# Antibody Fv substitutions against a Rhodocyclales acyl-CoA thioesterase

The target, an acyl-CoA thioesterase from Rhodocyclales: MPRIKVELPERFIFETRLPIRAQHVNRAGHVDNAQMVMLISNAREAFFVGLGYTHIEVEGVGTVITDAAFQYISESFEGETLVFRFAVNDFNKYGGDIVCQVSEHDSGREVARAKLGFVFFDYTTRKVAPIPPRFLERLAAA

The starting Fv, numbered sequentially along each chain: VH: EVQLVESGGGLVKPGGSLKLSCAASGFTFSDYHMSWVRQSPEKRLEWVATIDYDGSDTYYPDSVKGRFTISRDNAKNTLYLQMSSLRSDDTAIYYCTRGLKYGFTPGYWGQGTILTVSS VL: DIVVTQSPKFMSTSAGDRVSITCKARQDVRKNLNWYQQKPGQSPKLLIYRASTRDTGVPDRFTGSGSGTDFTLTISSVQSEDVADYFCQQIKNRLMTFGAGTKLELK

Predicted starting complex, target first:
């Protein structure tokens, strides 16, 4: 199986930070793979809140993650602050890909990358929905 | 082979301006944060500017903030330092430095270009 | 700015000796402390990053240790080519500061 390689975008449009605490590390004192996936998922929610979206919009349309690729580059430890940077690319009618880069705040050491495929979903009709024009407007404004 | 070649140094009067350049080759320039570090005649090392790999953020110490601007052109593999309001204590060798891959730590250093600020 | 203080300023030693250089940061920098070597007439060269990781090609007689505020660079058996100035450097909040340097000479 070829190694997974996540390509970075030309520009990130959102940044959020997380101080790493005891609850974020395993017994060996570092953030393991599963914990990193959870941290990236939480940071992605912050990204969408920053765009003005929640899990489900007022009109019943929200996003669903369809697939994910993760690249683990270096370990992270309690007491570090991680920086999560986001962009969206590879658009289609129904969604696109969210790209995330994770780095250590003080030194800039790269920690992880992720590419998360998503679609918009109308929970009223229970069907995949086209990208709301307002989402594209908010990405452009970011 | 990694190469960083600085140019643009010279003699400038106090209050003057000068732009330094650093030509990079032998590596994927857009994968690396870049910095300028200077060394005084007394051999003191002082970091003066950093720019992220994509040019999105810049960082400066208080000693040069507002007077120096770091920039990069990833299409030309070139790093720049625009300096203004120069003082005699800006006299130094200016090194172009490449970070460790996607880290800020200066991992590779050029040979330097000399700036002298004197009346 | 986080001041880092190196000691000693000068060191005169014999080939084969074990020597240590210390670096003290005024604030906790965790493991974000680096060491550089500058031989006469040359640019600085990275020796050690993240307190204890040797850069590629650095001989294993160079070891770094410490975390927090107290750091040590040790040369286990000094060679003639190790005559140089040595600098520590911290990074916190994306801002860097260097120590004043330690000059190593052979007797």
């Amino acid at each position: 199986m070829p190694r997974i390689k996540v390509e970075l975008p030309e520009r990130f449009i959102f940044e959020t930070r997380l101080p790493i605490r005891a609850q974020h590390v395993n017994r060996a004192g570092h953030v393991d793979n599963a914990q990193m996936v959870m941290l990236i998922s939480n940071a992605r929610e912050a990204f969408f809140v920053g765009l003005g979206y929640t899990h489900i919009e007022v009109e019943g349309v929200g996003t669903v993650i369809t697939d994910a690729a993760f690249q683990y580059i270096s370990e992270s430890f309690e007491g570090e602050t991680l920086v999560f940077r986001f962009a969206v690319n590879d658009f289609n009618k129904y969604g696109g890909d969210i790209v995330c880069q994770v780095s250590e705040h003080d030194s800039g050491r790269e920690v992880a990358r992720a590419k998360l495929g998503f679609v918009f979903f109308d929970y009223t009709t229970r069907k995949v929905a086209p990208i709301p024009p307002r989402f594209l407007e908010r990405l452009a404004a970011a | 082979e990694v190469q960083l070649v600085e140019s643009g140094g010279g003699l400038v009067k106090p209050g003057g301006s000068l732009k330094l350049s650093c030509a990079a080759s032998g590596f994927t320039f857009s994968d690396y944060h870049m910095s300028w570090v200077r060394q005084s005649p007394e051999k003191r090392l002082e970091w003066v500017a950093t720019i992220d790999y994509d040019g999105s953020d810049t960082y400066y110490p208080d000693s040069v903030k507002g007077r120096f601007t770091i920039s990069r052109d990833n299409a030309k593999n070139t790093l720049y330092l625009q300096m203004s309001s120069l003082r005699s204590d800006d006299t130094a060798i200016y090194y172009c430095t490449r970070g460790l891959k996607y880290g800020f730590t200066p991992g590779y250093w050029g040979q330097g270009t000399i700036l002298t600020v004197s009346s | 700015d986080i001041v880092v203080t190196q000691s000693p300023k000068f060191m005169s030693t014999s080939a084969g000796d074990r020597v240590s250089i210390t670096c003290k940061a005024r604030q906790d920098v965790r493991k974000n402390l680096n060491w550089y070597q500058q031989k006469p007439g040359q640019s600085p060269k990275l020796l050690i990053y993240r307190a204890s990781t040797r850069d590629t090609g650095v001989p294993d007689r160079f070891t770094g240790s410490g975390s927090g505020t107290d750091f040590t660079l040790t040369i286990s058996s000094v060679q003639s080519e190790d005559v140089a100035d040595y600098f520590c450097q911290q990074i916190k909040n994306r801002l860097m500061t260097f120590g004043a340097g330690t000059k190593l000479e052979l007797k």

None of these binders has been made or tested, so all structures and binding effects are predictions.

## Design 1: VL I to Y at position 91 and N to R at position 93

This CDR-L3 pair scores far below the starting design. Originally, VL I91 rests against target D106 and S107, while VL N93 lies on target H105 and makes a backbone hydrogen bond with D106. The variant has no reliable pose. Two larger side chains may crowd this target loop, but their effects cannot be separated.

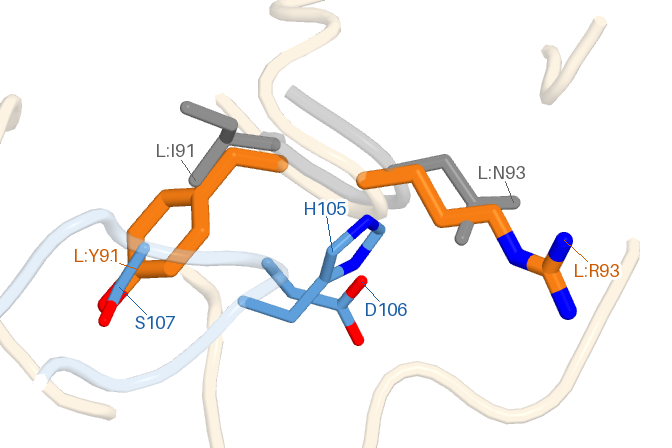
VL I to Y at position 91 and N to R at position 93 beside target H105, D106 and S107, with old side chains gray, new ones orange and target residues blue. Each close-up shows one of several predicted models, with close polar atoms joined by dashes; the text follows the consensus of the predictions, so the two can differ.

## Design 2: VL I to R at position 91

On its own, this substitution is predicted to destabilize the complex severely. Arginine might look like a partner for target D106, yet the model cannot place the Fv with confidence. The spot that isoleucine fills against target D106 and S107 probably has too little room for a long, charged side chain.

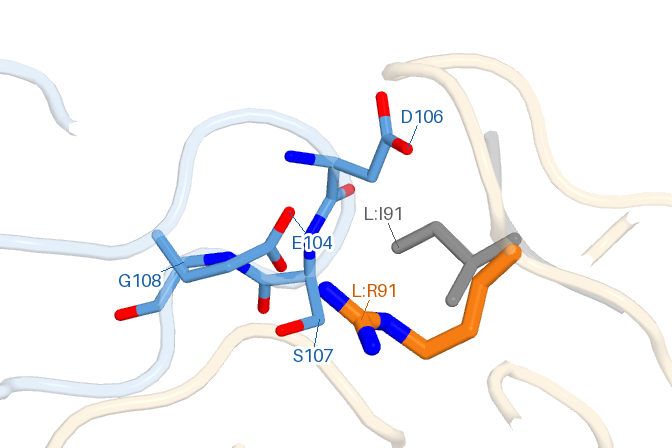
VL I to R at position 91, overlaid on the earlier pose, with target E104, D106, S107 and G108.

## Design 3: VL N to T at position 32 and N to Y at position 93

The modelled interaction gets much weaker, and no dependable pose emerges. VL N32, in CDR-L1, only grazes target E104, D106 and S107, whereas VL N93 is in close contact with H105 and D106. Both designs that enlarge position 93 fare badly, but each has a second substitution that could be responsible.

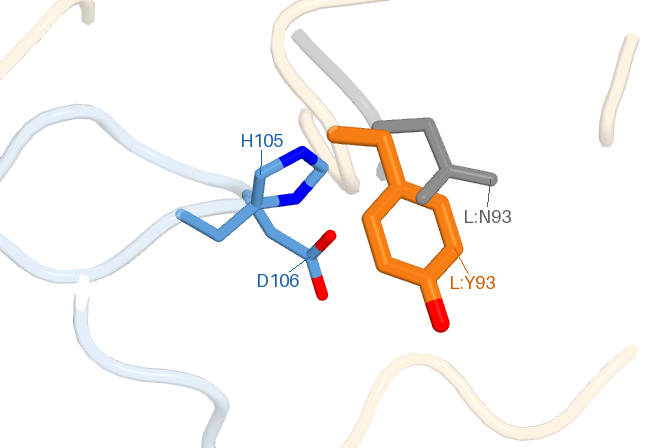
VL N to Y at position 93, overlaid on the earlier pose, with target H105 and D106.

## Design 4: VL R to L at position 50

This CDR-L2 substitution scores about level with the start and is not kept. VL R50 forms a salt bridge with target E80, but also leans on target R109, putting two positive charges together. Leucine loses the bridge and hardly reaches R109. The lost attraction and the relieved repulsion may roughly cancel.

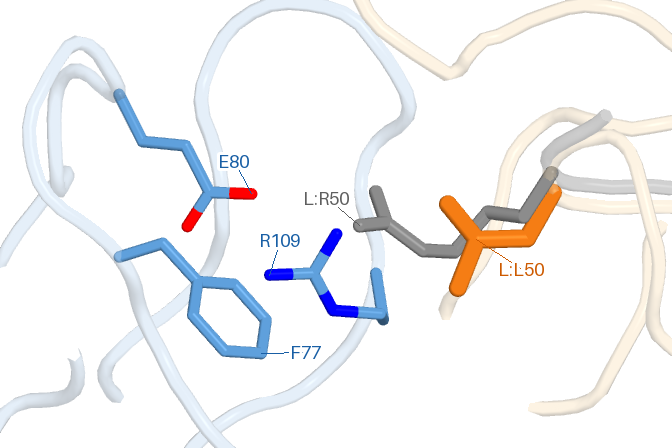
VL R to L at position 50, with target F77, E80 and R109.

## Design 5: VL R to D at position 50 and R to H at position 94

Together these are predicted to destabilize the complex greatly, leaving its geometry uncertain. Aspartate at VL 50 could attract target R109, but could also repel E80. In CDR-L3, VL R94 sits near the like charge of target R17, yet it also lies against target H105 and hydrogen-bonds to the backbone of H105 and D106. Histidine may be too short to preserve that arrangement, though either substitution could explain the drop.

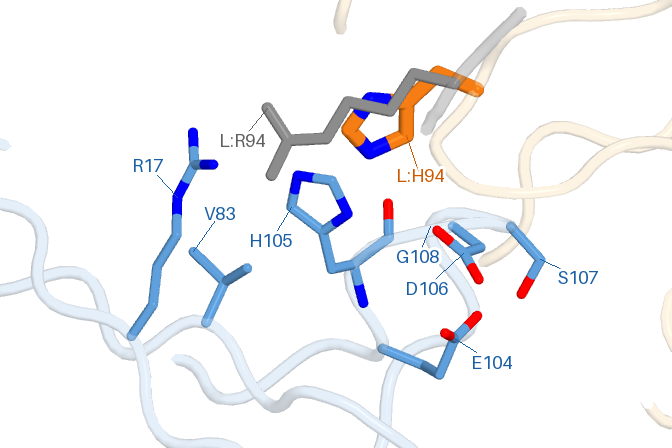
VL R to H at position 94, overlaid on the earlier pose, with target R17 and the E104 to G108 stretch.

## Design 6: VL N to G at position 32 and R to F at position 50

The result scores far below the start, with no trustworthy pose. Phenylalanine cannot form the salt bridge to target E80, but neither can leucine, which is tolerated at VL 50. That leaves the ring's bulk, or the flexibility glycine brings to CDR-L1 beside target E104, D106 and S107, as possible causes.

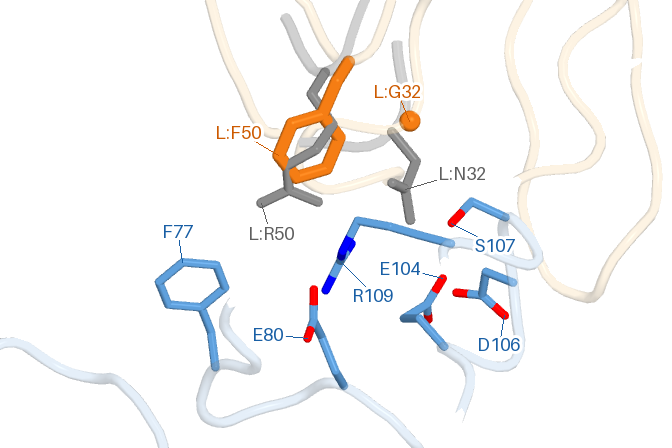
VL N to G at position 32 and R to F at position 50, with target F77, E80, D106, S107 and R109.

## Design 7: VH Y to H at position 102 and G to R at position 103

With these CDR-H3 substitutions, the modelled interaction gets far weaker. VH Y102 normally sits against target L8 and E110 and shares a backbone hydrogen bond with E110, while VH G103 just brushes target S107, G108 and R109. The variant cannot be positioned reliably. Histidine offers a smaller contact surface, and the new arginine may be repelled by target R109.

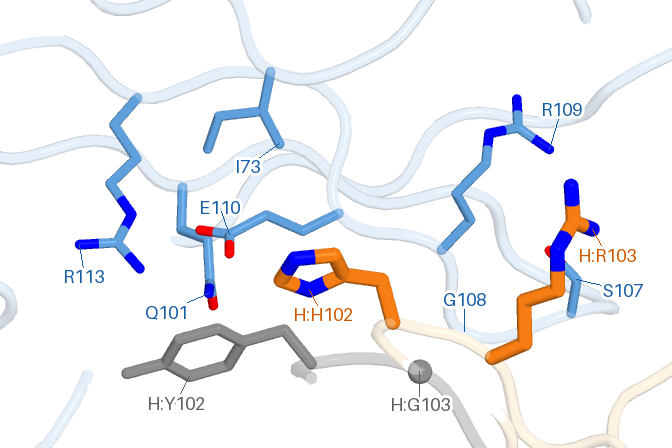
VH Y to H at position 102 and G to R at position 103, with target S107, G108, R109 and E110.

## Design 8: VH D to Y at position 57 and G to N at position 103

This pair is predicted to stabilize the complex greatly and becomes the best design so far. In CDR-H2, VH D57 had put a negative charge near target E15; tyrosine instead lies against E15 and hydrogen-bonds to it. In CDR-H3, VH N103 settles against target R109, which glycine scarcely reached. VH Y53 also gains packing and a hydrogen bond with target Q101. Both substitutions make chemical sense, and this design alone cannot apportion the gain.

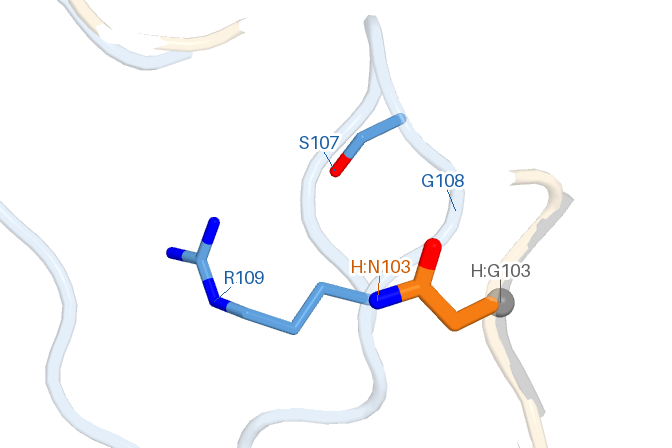
VH G to N at position 103, with target S107, G108 and R109.

## Design 9: VH D to E at position 52

The modelled interaction gets clearly stronger, so E52 joins Y57 and N103 in the VH of the best design so far. VH D52, in CDR-H2, forms a salt bridge with target R85 in the starting design but is almost out of reach in design 8. Glutamate restores the bridge, presumably through its extra methylene group.

The surroundings shift too. VH Y57 now rests on target R85 instead of E15, VH D54 loses its own bridge to R85, and VH Y53 stops packing against target Q101. VL R94 also ends up near the like charge of R85.

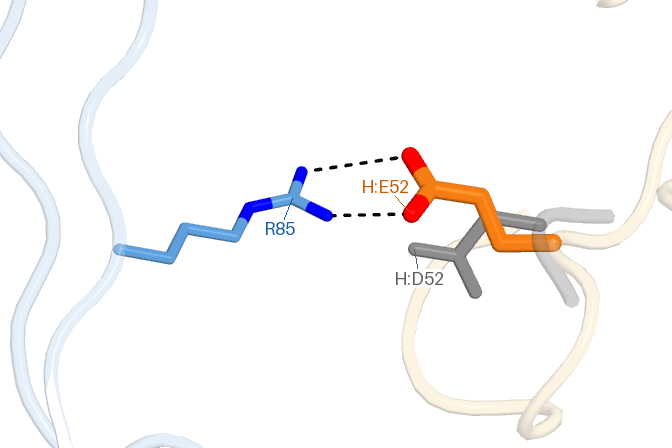
VH D to E at position 52, with target R85.

## Design 10: VH Y to K at position 102 and VL R to Y at position 94

This combination scores far below design 9 and yields no convincing pose. Lysine could in principle pair with target E110, but it lacks the ring that VH Y102 lays against L8 and E110. Tyrosine at VL 94 removes a positive charge near target R17 and R85, but may disturb the hydrogen bonds to H105 and D106. Either loss could outweigh the more favorable charges.

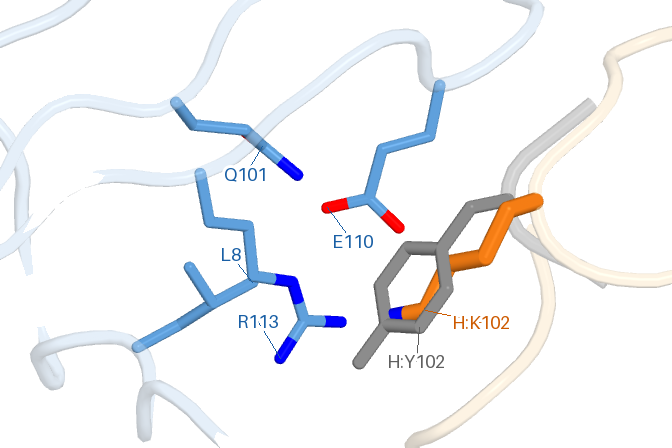
VH Y to K at position 102, with target L8, Q101, E110 and R113.

## Design 11: VH Y to F at position 57 and F to I at position 104

A large predicted destabilization follows, and the pose becomes unreliable. Phenylalanine at VH 57 keeps the kind of ring that rests on target R85, losing only a hydroxyl. VH F104, in CDR-H3, covers target S107 and G108 and makes a backbone hydrogen bond with S107. Branched isoleucine may fit that surface less well than a flat ring, although it is not tested alone.

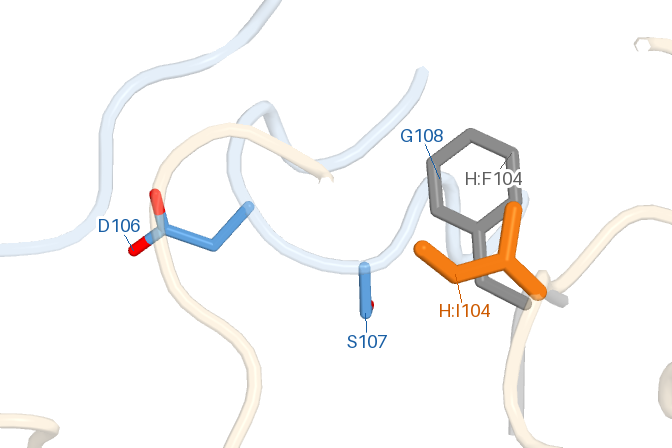
VH F to I at position 104, with target D106, S107 and G108.

## Design 12: VH Y to D at position 57

Restoring the original aspartate leaves the modelled interaction essentially unchanged, and design 9 stays the best design so far. The ring contact with target R85 goes, and the like-charge pairing with target E15 returns. In apparent compensation, VH D54 regains its bridge to R85, VH Y53 hydrogen-bonds to R85 and meets target Q101, and VL R94 is no longer near R85. With VH E52 and N103 present, Y57 seems dispensable.

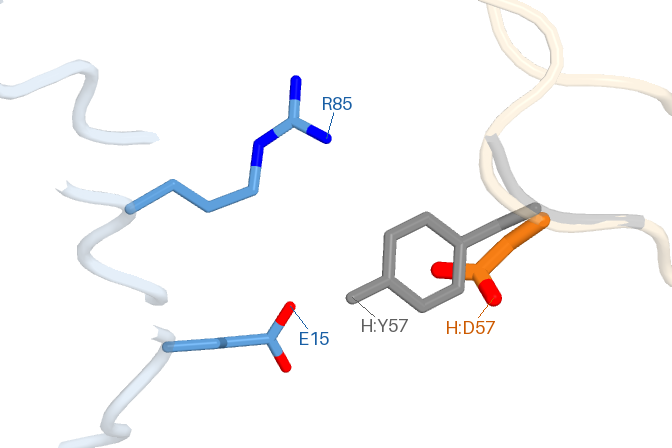
VH Y to D at position 57, with target E15 and R85.

## Design 13: VL I to P at position 91

Proline scores on a par with design 9 and is not adopted. It sits against target D106 and S107 as isoleucine does, though VL N93 loses its packing on target H105 and VL R94 its backbone hydrogen bond with D106. Set beside the arginine result, this suggests that position 91 suits a compact, nonpolar side chain.

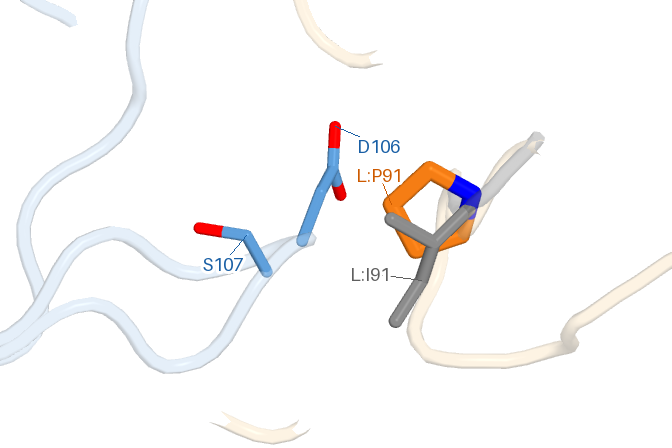
VL I to P at position 91, with target D106 and S107.

## Design 14: VH Y to H at position 102 and F to W at position 104

The modelled interaction gets much weaker than in design 9, although a pose remains. VH H102 keeps its packing and backbone hydrogen bond with target E110 and adds another hydrogen bond there, but trades target L8 for I73. VH W104 still covers target S107 and G108, without the backbone hydrogen bond to S107.

Meanwhile, VL R50 loses its bridge to target E80, VL I91 its packing on D106, and VL N93 its packing on H105. The altered CDR-H3 may be shifting VL against the target, but neither substitution can be singled out.

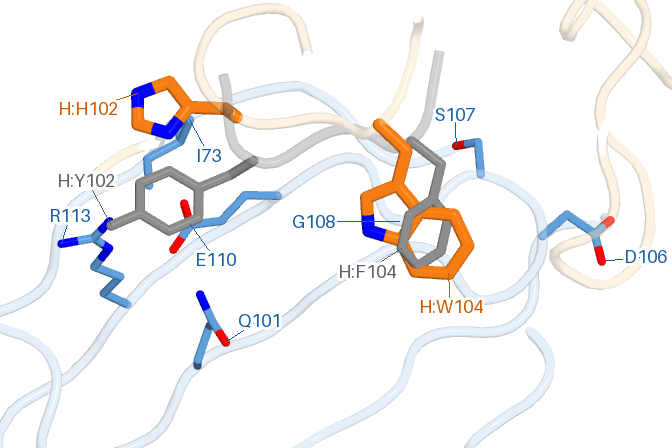
VH Y to H at position 102 and F to W at position 104, with target I73, S107, G108 and E110.

## Design 15: VL R to N at position 30

This CDR-L1 substitution makes no appreciable difference to predicted stability, so arginine stays. VL R30 hydrogen-bonds to the backbone of target E78 and lies over G79; the shorter asparagine only skims G79 and E80. VL R50 also shifts its packing from target R109 to F77. The R30 contacts apparently contribute little, or that shift offsets their loss.

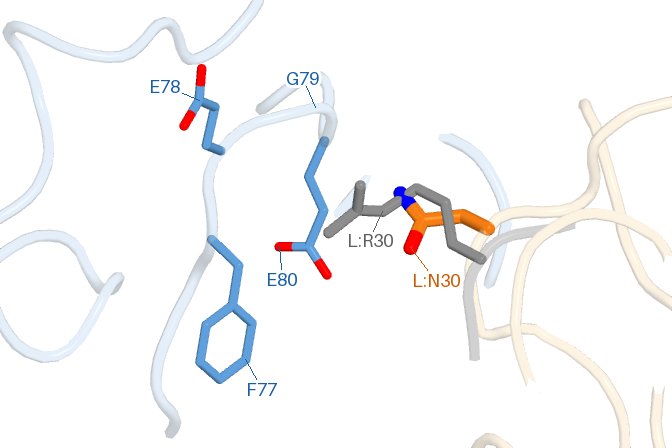
VL R to N at position 30, with target F77, E78, G79 and E80.

## Design 16: VH Y to D at position 57 and N to G at position 103

Reverting both positions scores far below design 9. VH D57 again faces target E15, and glycine gives up the packing against target R109. VH Y53 also loses target L8, and VH Y102 loses its backbone hydrogen bond with target E110. Since D57 alone is neutral in design 12, the drop points to the loss of N103. Asparagine probably both supplies a contact and steadies CDR-H3 in a way flexible glycine cannot.

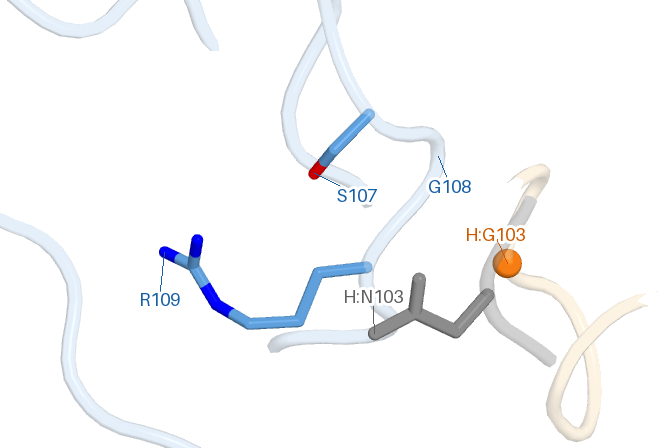
VH N to G at position 103, with target S107, G108 and R109.

## What this target wants from a binder

Design 9 is the best overall, scoring far above the start with a confidently predicted interface. It carries three VH substitutions: D to E at position 52, D to Y at position 57 and G to N at position 103.

Its sequence: VH: EVQLVESGGGLVKPGGSLKLSCAASGFTFSDYHMSWVRQSPEKRLEWVATIEYDGSYTYYPDSVKGRFTISRDNAKNTLYLQMSSLRSDDTAIYYCTRGLKYNFTPGYWGQGTILTVSS VL: DIVVTQSPKFMSTSAGDRVSITCKARQDVRKNLNWYQQKPGQSPKLLIYRASTRDTGVPDRFTGSGSGTDFTLTISSVQSEDVADYFCQQIKNRLMTFGAGTKLELK

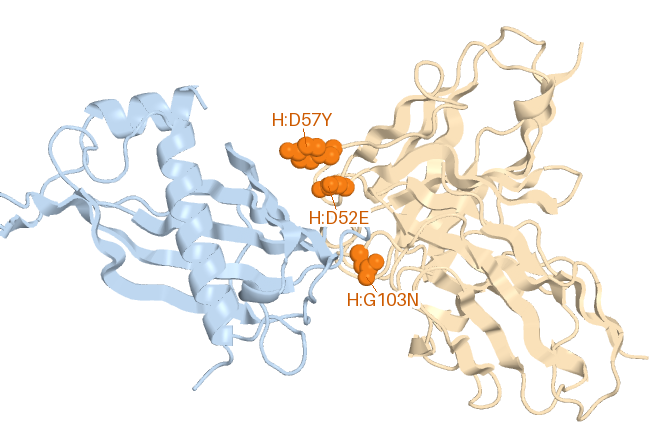
The whole final complex, with the target pale blue, the binder pale orange and side chains that differ from the start as orange spheres.

The predictions favor a close fit by CDR-H3 and CDR-L3 around the target loop from H105 to E110. The best-supported choices are a small, neutral, polar asparagine at VH 103 against target R109, a compact nonpolar residue at VL 91 against target D106 and S107, and, in CDR-H2, a glutamate at VH 52 long enough to reach target R85.

They also favor keeping the aromatic rings of VH Y102 and F104 and the hydrogen-bonding VL N93 and R94, although these are only ever replaced alongside another substitution. There is more freedom at VH 57, VL 30 and VL 50, where aspartate, asparagine and leucine, respectively, are each tolerated.

The things to avoid, according to the predictions, are glycine at VH 103, a long charged side chain at VL 91 and, more tentatively, extra bulk at VL 93 or VH 104. A nearby opposite charge on the target does not by itself justify a charged substitution: around this loop, shape and backbone hydrogen bonds appear to matter more.